A binder for this site had to cover exposed aromatic and aliphatic side chains while also accommodating the charged residues around them. The target was a DUF222 domain-containing protein from Actinomycetospora, and the binder a helical minibinder of 94 residues. Every structure and binding effect described here was computed, not measured.

Target sequence: MGGLEAVDPAGLVGVEVIDYVRECHRARNRDTARFLTGLHEAGRTEAGRRQRRSVLDEFSGDEAAAALGWSRAMAARWLDLADDLLGRLPQVHAAMRGGDLDESKARVFSDWTRDLADDHAHQVC

Starting binder: SSSDEESAAQSARVFYSMALSLLEILEDALESVEESGGDDEGEEIARELRELERETAELLEMIKEITTSDDVDEAFDILHRLMNRAKAVLRRMR

The two are predicted to dock like this:
């Protein structure tokens, strides 16, 4: 019963309302990081290959897309982000888990490091 | 605790790494342009790369001073704009 769920924003005044919004945004960012972790695991599940977590779930982005009501293109873009963040950009994912970085900013870093592959990509995370 | 300072510091470390990567790319690109010798296009590209290097170095100093979420947002906007400008210049080096 603590935290944001116990607060009615209509009873807040001045800077309290802005602080409430900031905390909601941070919570949303933390949830997005958790969502990306789950999505990444769903995309990596194959029949007979993953025994401990989802032995029967060989479904990739298509299964997630159906469950979420997403187009195949949207599912693919979110899965690509999840793969980038949990694979080669784990510090970016950690910043999202801390609540400070949203999906939009994470996509900028994902896109940037992919574009650098031609020249000389440095691992930053 | 939900310390804004701790969260901002975590983001600042990510931004610093990205800005350093950008700076290294700009330095390598500038060296390449200057080794190719100068026609008018190459000199214009070199000038733009030097401007981007200067602005990226200034951003690295700004990132060291980040303490709030507002600071993080401001630094991100600058970094994103520099990244886009750098991509445009690098495409011209073909």
């Amino acid at each position: 019963m603590g935290g944001l769920e116990a607060v009615d924003p209509a009873g807040l005044v001045g800077v309290e309302v802005i602080d409430y919004v900031r905390e909601c945004h941070r919570a949303r960012n933390r949830d997005t990081a958790r969502f990306l972790t789950g999505l990444h695991e769903a995309g990596r599940t194959e029949a007979g290959r993953r025994q401990r977590r989802s032995v029967l779930d060989e479904f990739s982005g298509d299964e997630a897309a159906a469950a979420l009501g997403w187009s195949r293109a949207m599912a693919a873009r979110w899965l690509d982000l999840a793969d980038d963040l949990l694979g080669r950009l784990p510090q970016v994912h950690a910043a999202m888990r801390g609540g400070d970085l949203d999906e939009s900013k994470a996509r900028v870093f994902s896109d940037w490091t992919r574009d650098l592959a031609d020249d000389h990509a440095h691992q930053v995370c | 605790s939900s310390s804004d300072e701790e969260s901002a510091a975590q983001s600042a470390r990510v931004f610093y790494s990205m800005a350093l990567s950008l700076l290294e790319i700009l330095e390598d690109a500038l060296e390449s342009v200057e080794e190719s010798g100068g026609d008018d296009e190459g000199e214009e590209i070199a000038r733009e790369l030097r401007e981007l290097e200067r602005e990226t170095a200034e951003l690295l100093e700004m990132i060291k001073e980040i303490t709030t979420s507002d600071d993080v947002d401001e630094a991100f906007d600058i970094l994103h704009r520099l990244m886009n400008r750098a991509k445009a210049v690098l495409r011209r080096m073909r």

At the start, the binder's helices 1 and 3 lay across the target's Phe109 and Trp112, with salt bridges to its Arg22, Arg26, Lys105 and Asp115.

Trial 1 combined S2A and V14Y in helix 1. Binder Ser2 had no stable contact, while Val14 sat against the target's Gln91, Val92 and Phe109. With both included, the binder was predicted to fall far short of the starting design. Tyr14 kept the same neighbours and binder Arg94 gained a salt bridge to target Asp119, but binder Met83 lost target Phe109. The phenol ring may have been too bulky for the valine's place.

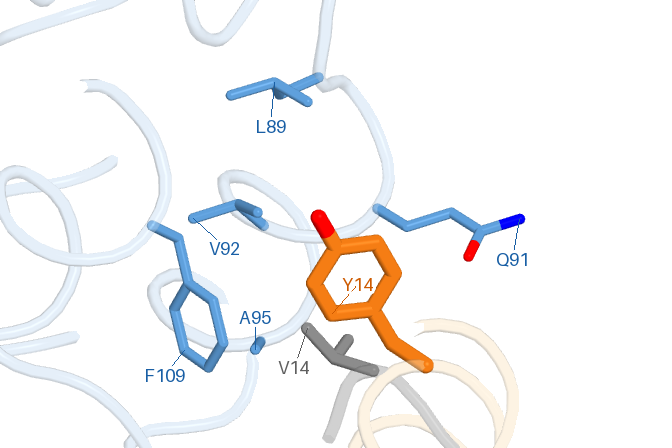
V14Y near target Gln91, Val92 and Phe109, with the old side chain gray, the new one orange and target residues blue. In every panel, a dashed line is a polar contact in that particular model; the text goes by what most predictions agree on, which may be fewer bonds.

Trial 2 paired V14F with L79F in helix 3, replacing two aliphatic residues that both touched target Phe109. The predicted effect was strongly unfavorable. Phe14 retained the valine's partners, while Phe79 met target Trp112 instead of Phe109. Two added rings plausibly crowded this part of the interface.

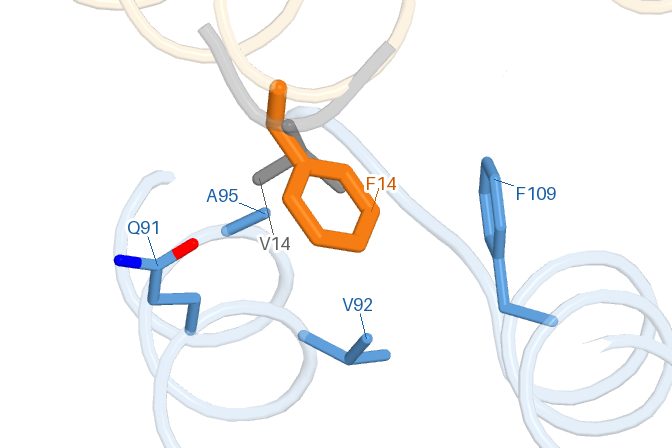
V14F beside target Gln91, Val92, Ala95 and Phe109.

Trial 3 made I25E, F76L and M83H. Binder Ile25 had covered target Trp112 and Leu116, Phe76 had lain against Lys105, Val108 and Phe109, and Met83 against Phe109 and Trp112. The model suggested that these left affinity far lower than before. It could not place the binder reliably, so new contacts could not be read. Adding polar groups and removing a ring probably stripped too much from the hydrophobic face.

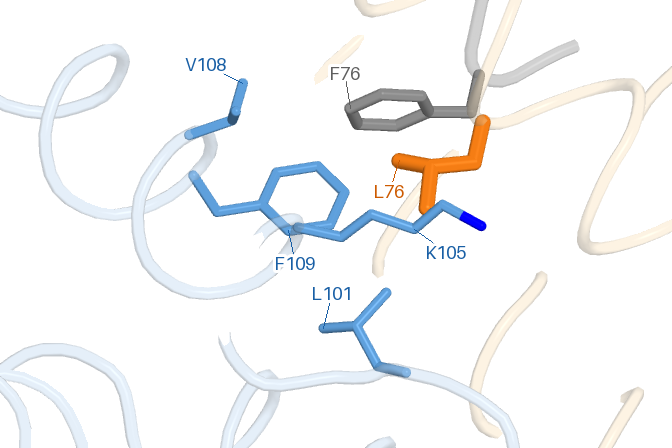
F76L among target Leu101, Lys105, Val108 and Phe109.

Trial 4 introduced A86K and L90R late in helix 3, where neither original residue had a stable contact with the target. The pair increased predicted affinity, and this variant became the current lead. Lys86 formed salt bridges with target Asp115 and Asp119, while Arg90 paired with Asp119 and hydrogen-bonded to Gln123. The binder also shifted: its Met18 gained target Trp112 and Leu116, and its Leu22 and Leu79 lost Trp112 and Phe109, respectively. Long, positive side chains likely suited this acidic patch.

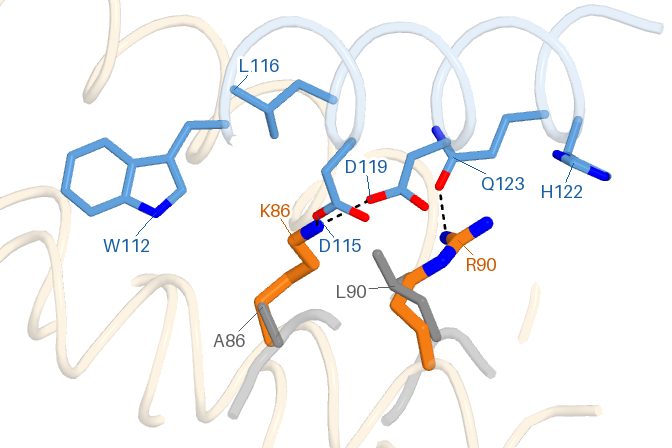
A86K and L90R near target Asp115, Asp119 and Gln123.

Trial 5 tried Q10E with V14Y. In the current lead, binder Gln10 touched target Ala94, and Val14 touched Gln91 and Phe109. With these substitutions in place, the binder was expected to do far worse. Glu10 had no lasting contact, and Tyr14 reached no new partner. Every variant with a ring at position 14 had scored poorly, which suggested limited room, although each carried a second change.

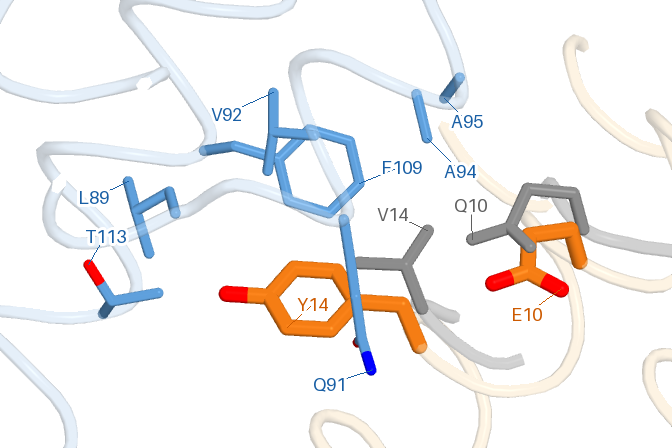
Q10E and V14Y near target Gln91, Ala94 and Phe109.

Trial 6 combined I25V, D28L and F76L. Binder Ile25 rested on target Asp119 and His120, Asp28 grazed Gln123, and Phe76 spanned Lys105, Val108, Phe109 and Trp112. The computed effect on binding was very unfavorable. Val25 added target Leu116 and Leu28 settled against Gln123, but Leu76 missed Val108, and binder Ser69 lost its hydrogen bond to target Arg26. Leucine may have been a poor replacement for a broad, flat ring.

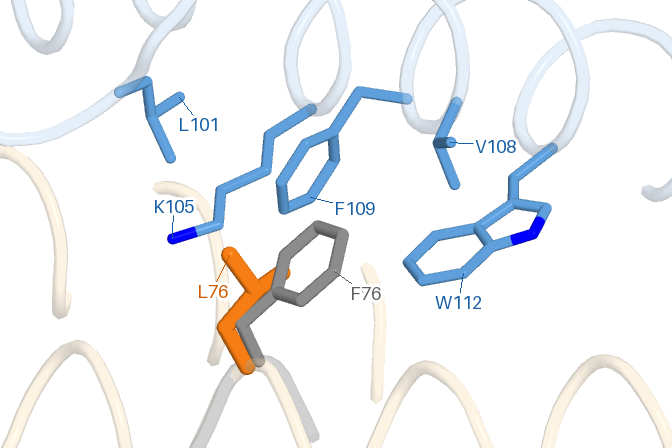
F76L near target Lys105, Val108, Phe109 and Trp112.

Trial 7 made S7I, D28A and M83L. Binder Ser7 had hydrogen-bonded to the backbone of target Gly98 and to Asp100, Asp28 had brushed Gln123, and Met83 had touched Trp112 and Leu116. The model put affinity far below that of the current lead. Ile7 pressed against the same residues without hydrogen bonds, and Ala28 touched Gln123. Binder Leu83 and Met18 both lacked contact with target Leu116, though Ile25 picked it up. Nonpolar bulk beside a carboxylate, or the loss of methionine's reach, could have been responsible.

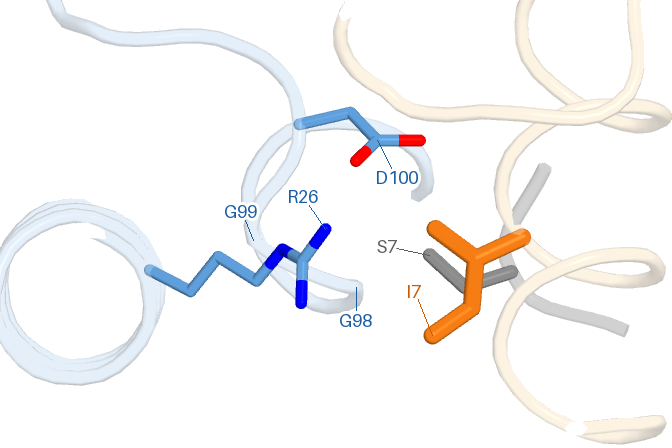
S7I beside target Arg26, Gly98 and Asp100.

Trial 8 changed helix 3 with F76M, L79G and K87I. Binder Phe76 covered the target from Lys105 to Trp112, Leu79 touched Trp112, and Lys87 only skimmed Asp115. Introducing these sharply decreased predicted affinity, and no dependable binding arrangement emerged. Glycine removes a packing side chain and tends to destabilize helices, which may have compounded the loss of the ring.

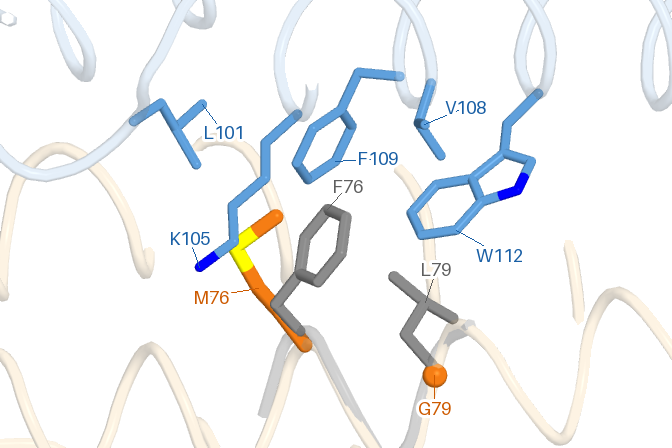
F76M and L79G, laid onto the earlier design's pose, near target Val108, Phe109 and Trp112.

Trial 9 paired S7A with M18F. Binder Ser7 was hydrogen-bonded to target Gly98 and Asp100, and Met18 lay among Phe109, Trp112, Thr113 and Leu116. With both included, the binder was predicted to track the current lead closely, and they were not kept. Phe18 had the same partners as methionine, and Ala7 still touched Gly98. The backbone of binder Ala8 gained a hydrogen bond to target Asp100, while binder Asp73 lost its salt bridge to Lys105. Either both substitutions were tolerated or their effects cancelled.

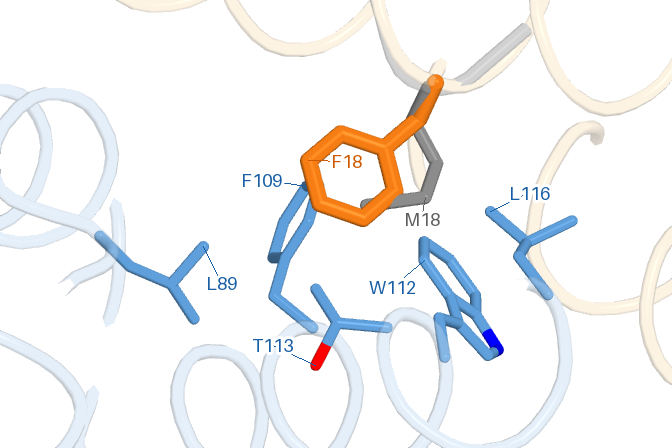
M18F among target Phe109, Trp112, Thr113 and Leu116.

Trial 10 combined S7A, S32R and F76Y. Binder Ser7 bonded to target Gly98 and Asp100, Ser32 had no regular partner, and Phe76 lay over Lys105, Val108, Phe109 and Trp112. The predicted effect was favorable, and all three were carried forward. Arg32 touched target Gln123 and hydrogen-bonded to its backbone, Ala7 stayed against Gly98, and Tyr76 kept the ring's partners apart from Val108. Arginine's reach may have helped, but no substitution could be credited alone. Since Tyr76 also lacked Val108, that lost contact was unlikely to explain trial 6 by itself.

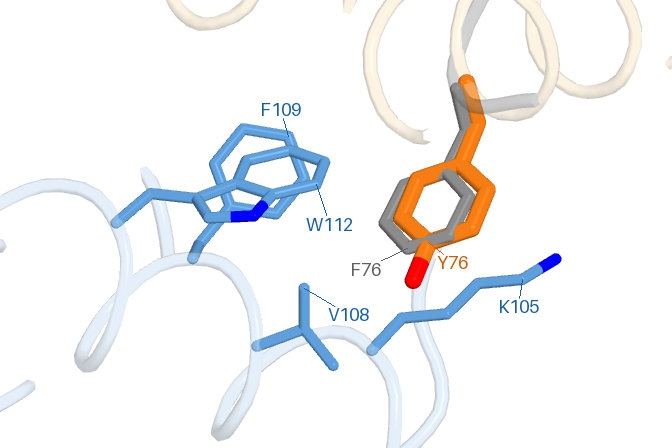
F76Y near target Lys105, Val108, Phe109 and Trp112.

Trial 11 made M18F and K86V. Binder Met18 contacted target Phe109, Trp112, Thr113 and Leu116, and Lys86 formed salt bridges with Asp115 and Asp119. The model suggested higher affinity than before, making this the current lead. Val86 had no persistent contact, and Phe18 exchanged Leu116 for Val124. The binder shifted so that its Leu22, Ile25 and Leu79 regained target Trp112, Leu116 and Phe109, respectively. Better hydrophobic packing apparently outweighed the lost salt bridges. Given trial 9, any benefit of Phe18 may have depended on the accompanying substitutions.

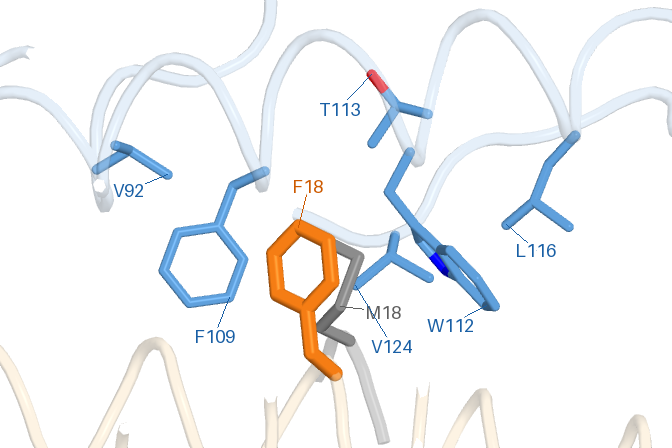
M18F near target Phe109, Trp112, Thr113 and Val124.

Trial 12 introduced S21D and L22S in helix 1. Binder Ser21 lightly brushed target Leu116 and Val124, and Leu22 leaned on Trp112. The pair left predicted affinity essentially unchanged and was not adopted. Ser22 hardly reached Trp112, but Asp21 hydrogen-bonded to it, and binder Lys87 gained a salt bridge to target Asp115. These polar contacts may have offset the lost packing.

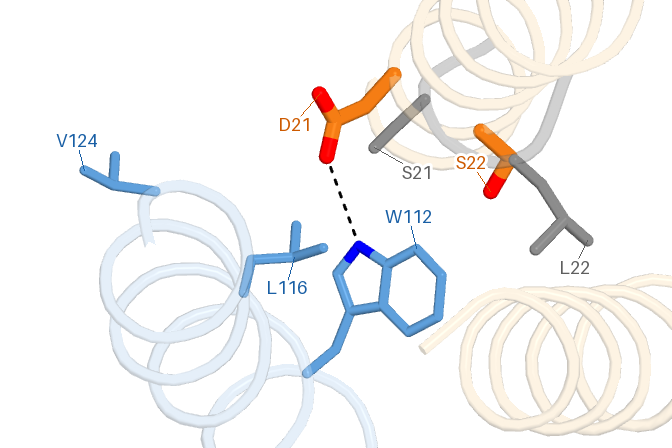
S21D and L22S near target Trp112, Leu116 and Val124.

Trial 13 paired F18M with M83V. Binder Phe18 touched target Phe109, Trp112, Thr113 and Val124, while Met83 spanned Val108, Phe109 and Trp112. Carrying both, the binder was expected to underperform the current lead by a wide margin. Met18 retained only Phe109 and Trp112, and Val83 only Trp112. Thinner packing at the centre was the likely cost, and a new salt bridge from binder Lys87 to target Asp115 did not make up for it.

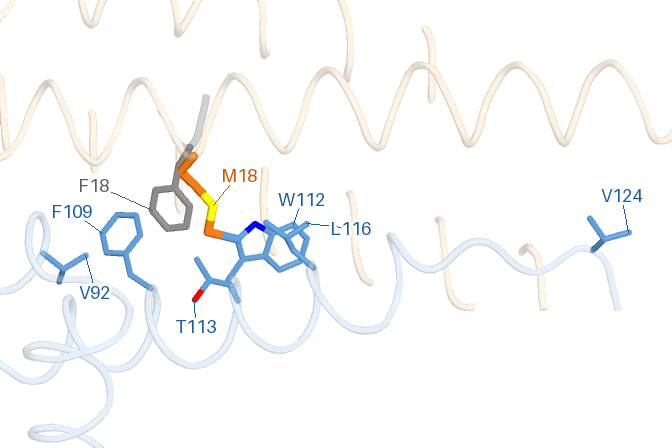
F18M near target Phe109, Trp112, Thr113 and Val124.

Trial 14 combined F15L and L79G. Binder Phe15 sat against target Leu101 and Phe109, and Leu79 also met Phe109. The prediction was strongly unfavorable, with no trustworthy placement of the binder. Shrinking both residues probably left Phe109 poorly covered, and glycine may again have weakened helix 3.

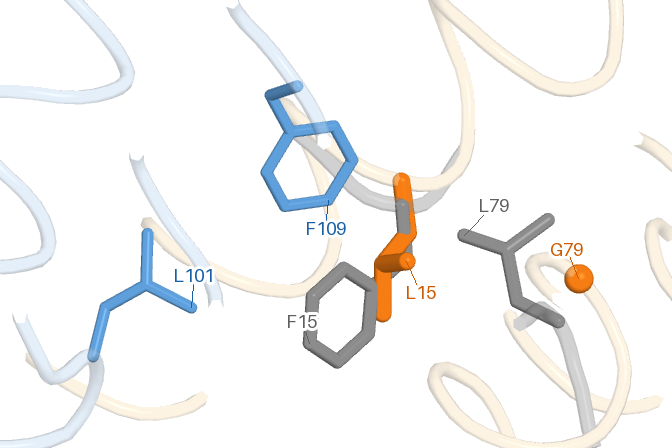
F15L and L79G beside target Leu101 and Phe109.

Trial 15 made A7V and A8L near the start of helix 1. Binder Ala7 touched target Gly98, and Ala8 grazed Asp100. The model suggested that these lowered affinity. Val7 now contacted Asp100 as well, and Leu8 still only grazed it, while binder Ser69 and Val72 lost their contacts with that aspartate. As with Ile7, a branched side chain may have crowded this loop of the target.

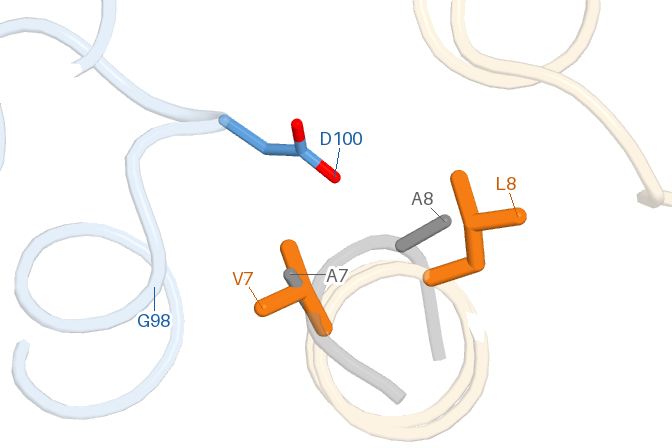
A7V and A8L beside target Gly98 and Asp100.

Trial 16 introduced Q10V and H80M. Binder Gln10 lay against target Ala94 and Ala95 and hydrogen-bonded to the backbone of Gly98, while His80 touched Val108. Introducing the pair decreased predicted affinity. Val10 kept the alanine contacts but could not make the hydrogen bond, and Met80 still touched only Val108. The missing bond was the most visible explanation.

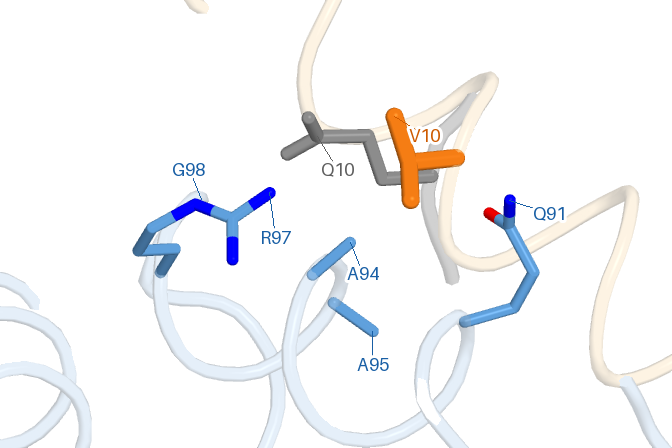
Q10V near target Ala94, Ala95 and Gly98.

The best design overall came from trial 11. It carried S7A, M18F, S32R, F76Y, A86V and L90R relative to the start, and was predicted to bind far better, with a confidently modelled interface.

Final binder: SSSDEEAAAQSARVFYSFALSLLEILEDALERVEESGGDDEGEEIARELRELERETAELLEMIKEITTSDDVDEAYDILHRLMNRVKAVRRRMR

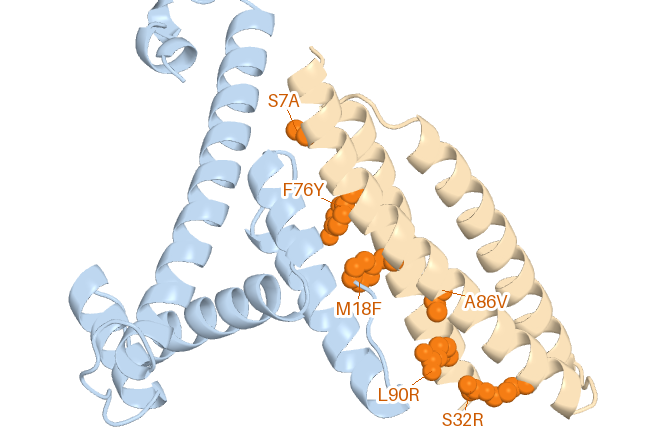
The whole final complex, with the target pale blue, the binder pale orange and side chains that differ from the start as orange spheres.

The predictions favored a well-filled hydrophobic face over the target's Phe109 and Trp112, although substitutions were always tested in groups, so each preference remained an inference. On the binder, that meant a compact valine at 14, aromatic rings at 15, 18 and 76, leucine at 79 and a long, flexible methionine at 83, with Ile25 covering target Leu116. At the rim, they favored a small residue at 7 and a hydrogen-bond donor such as glutamine at 10, both beside target Gly98, and arginine at 90 facing Asp119. Binder Ser69 and Asp70 held polar links to target Arg26 and Arg22, respectively, while the salt bridges from position 86 appeared dispensable. The changes to avoid were rings at 14, branched bulk at 7, glycine at 79, loss of the ring at 76, and shorter or more polar residues at 83.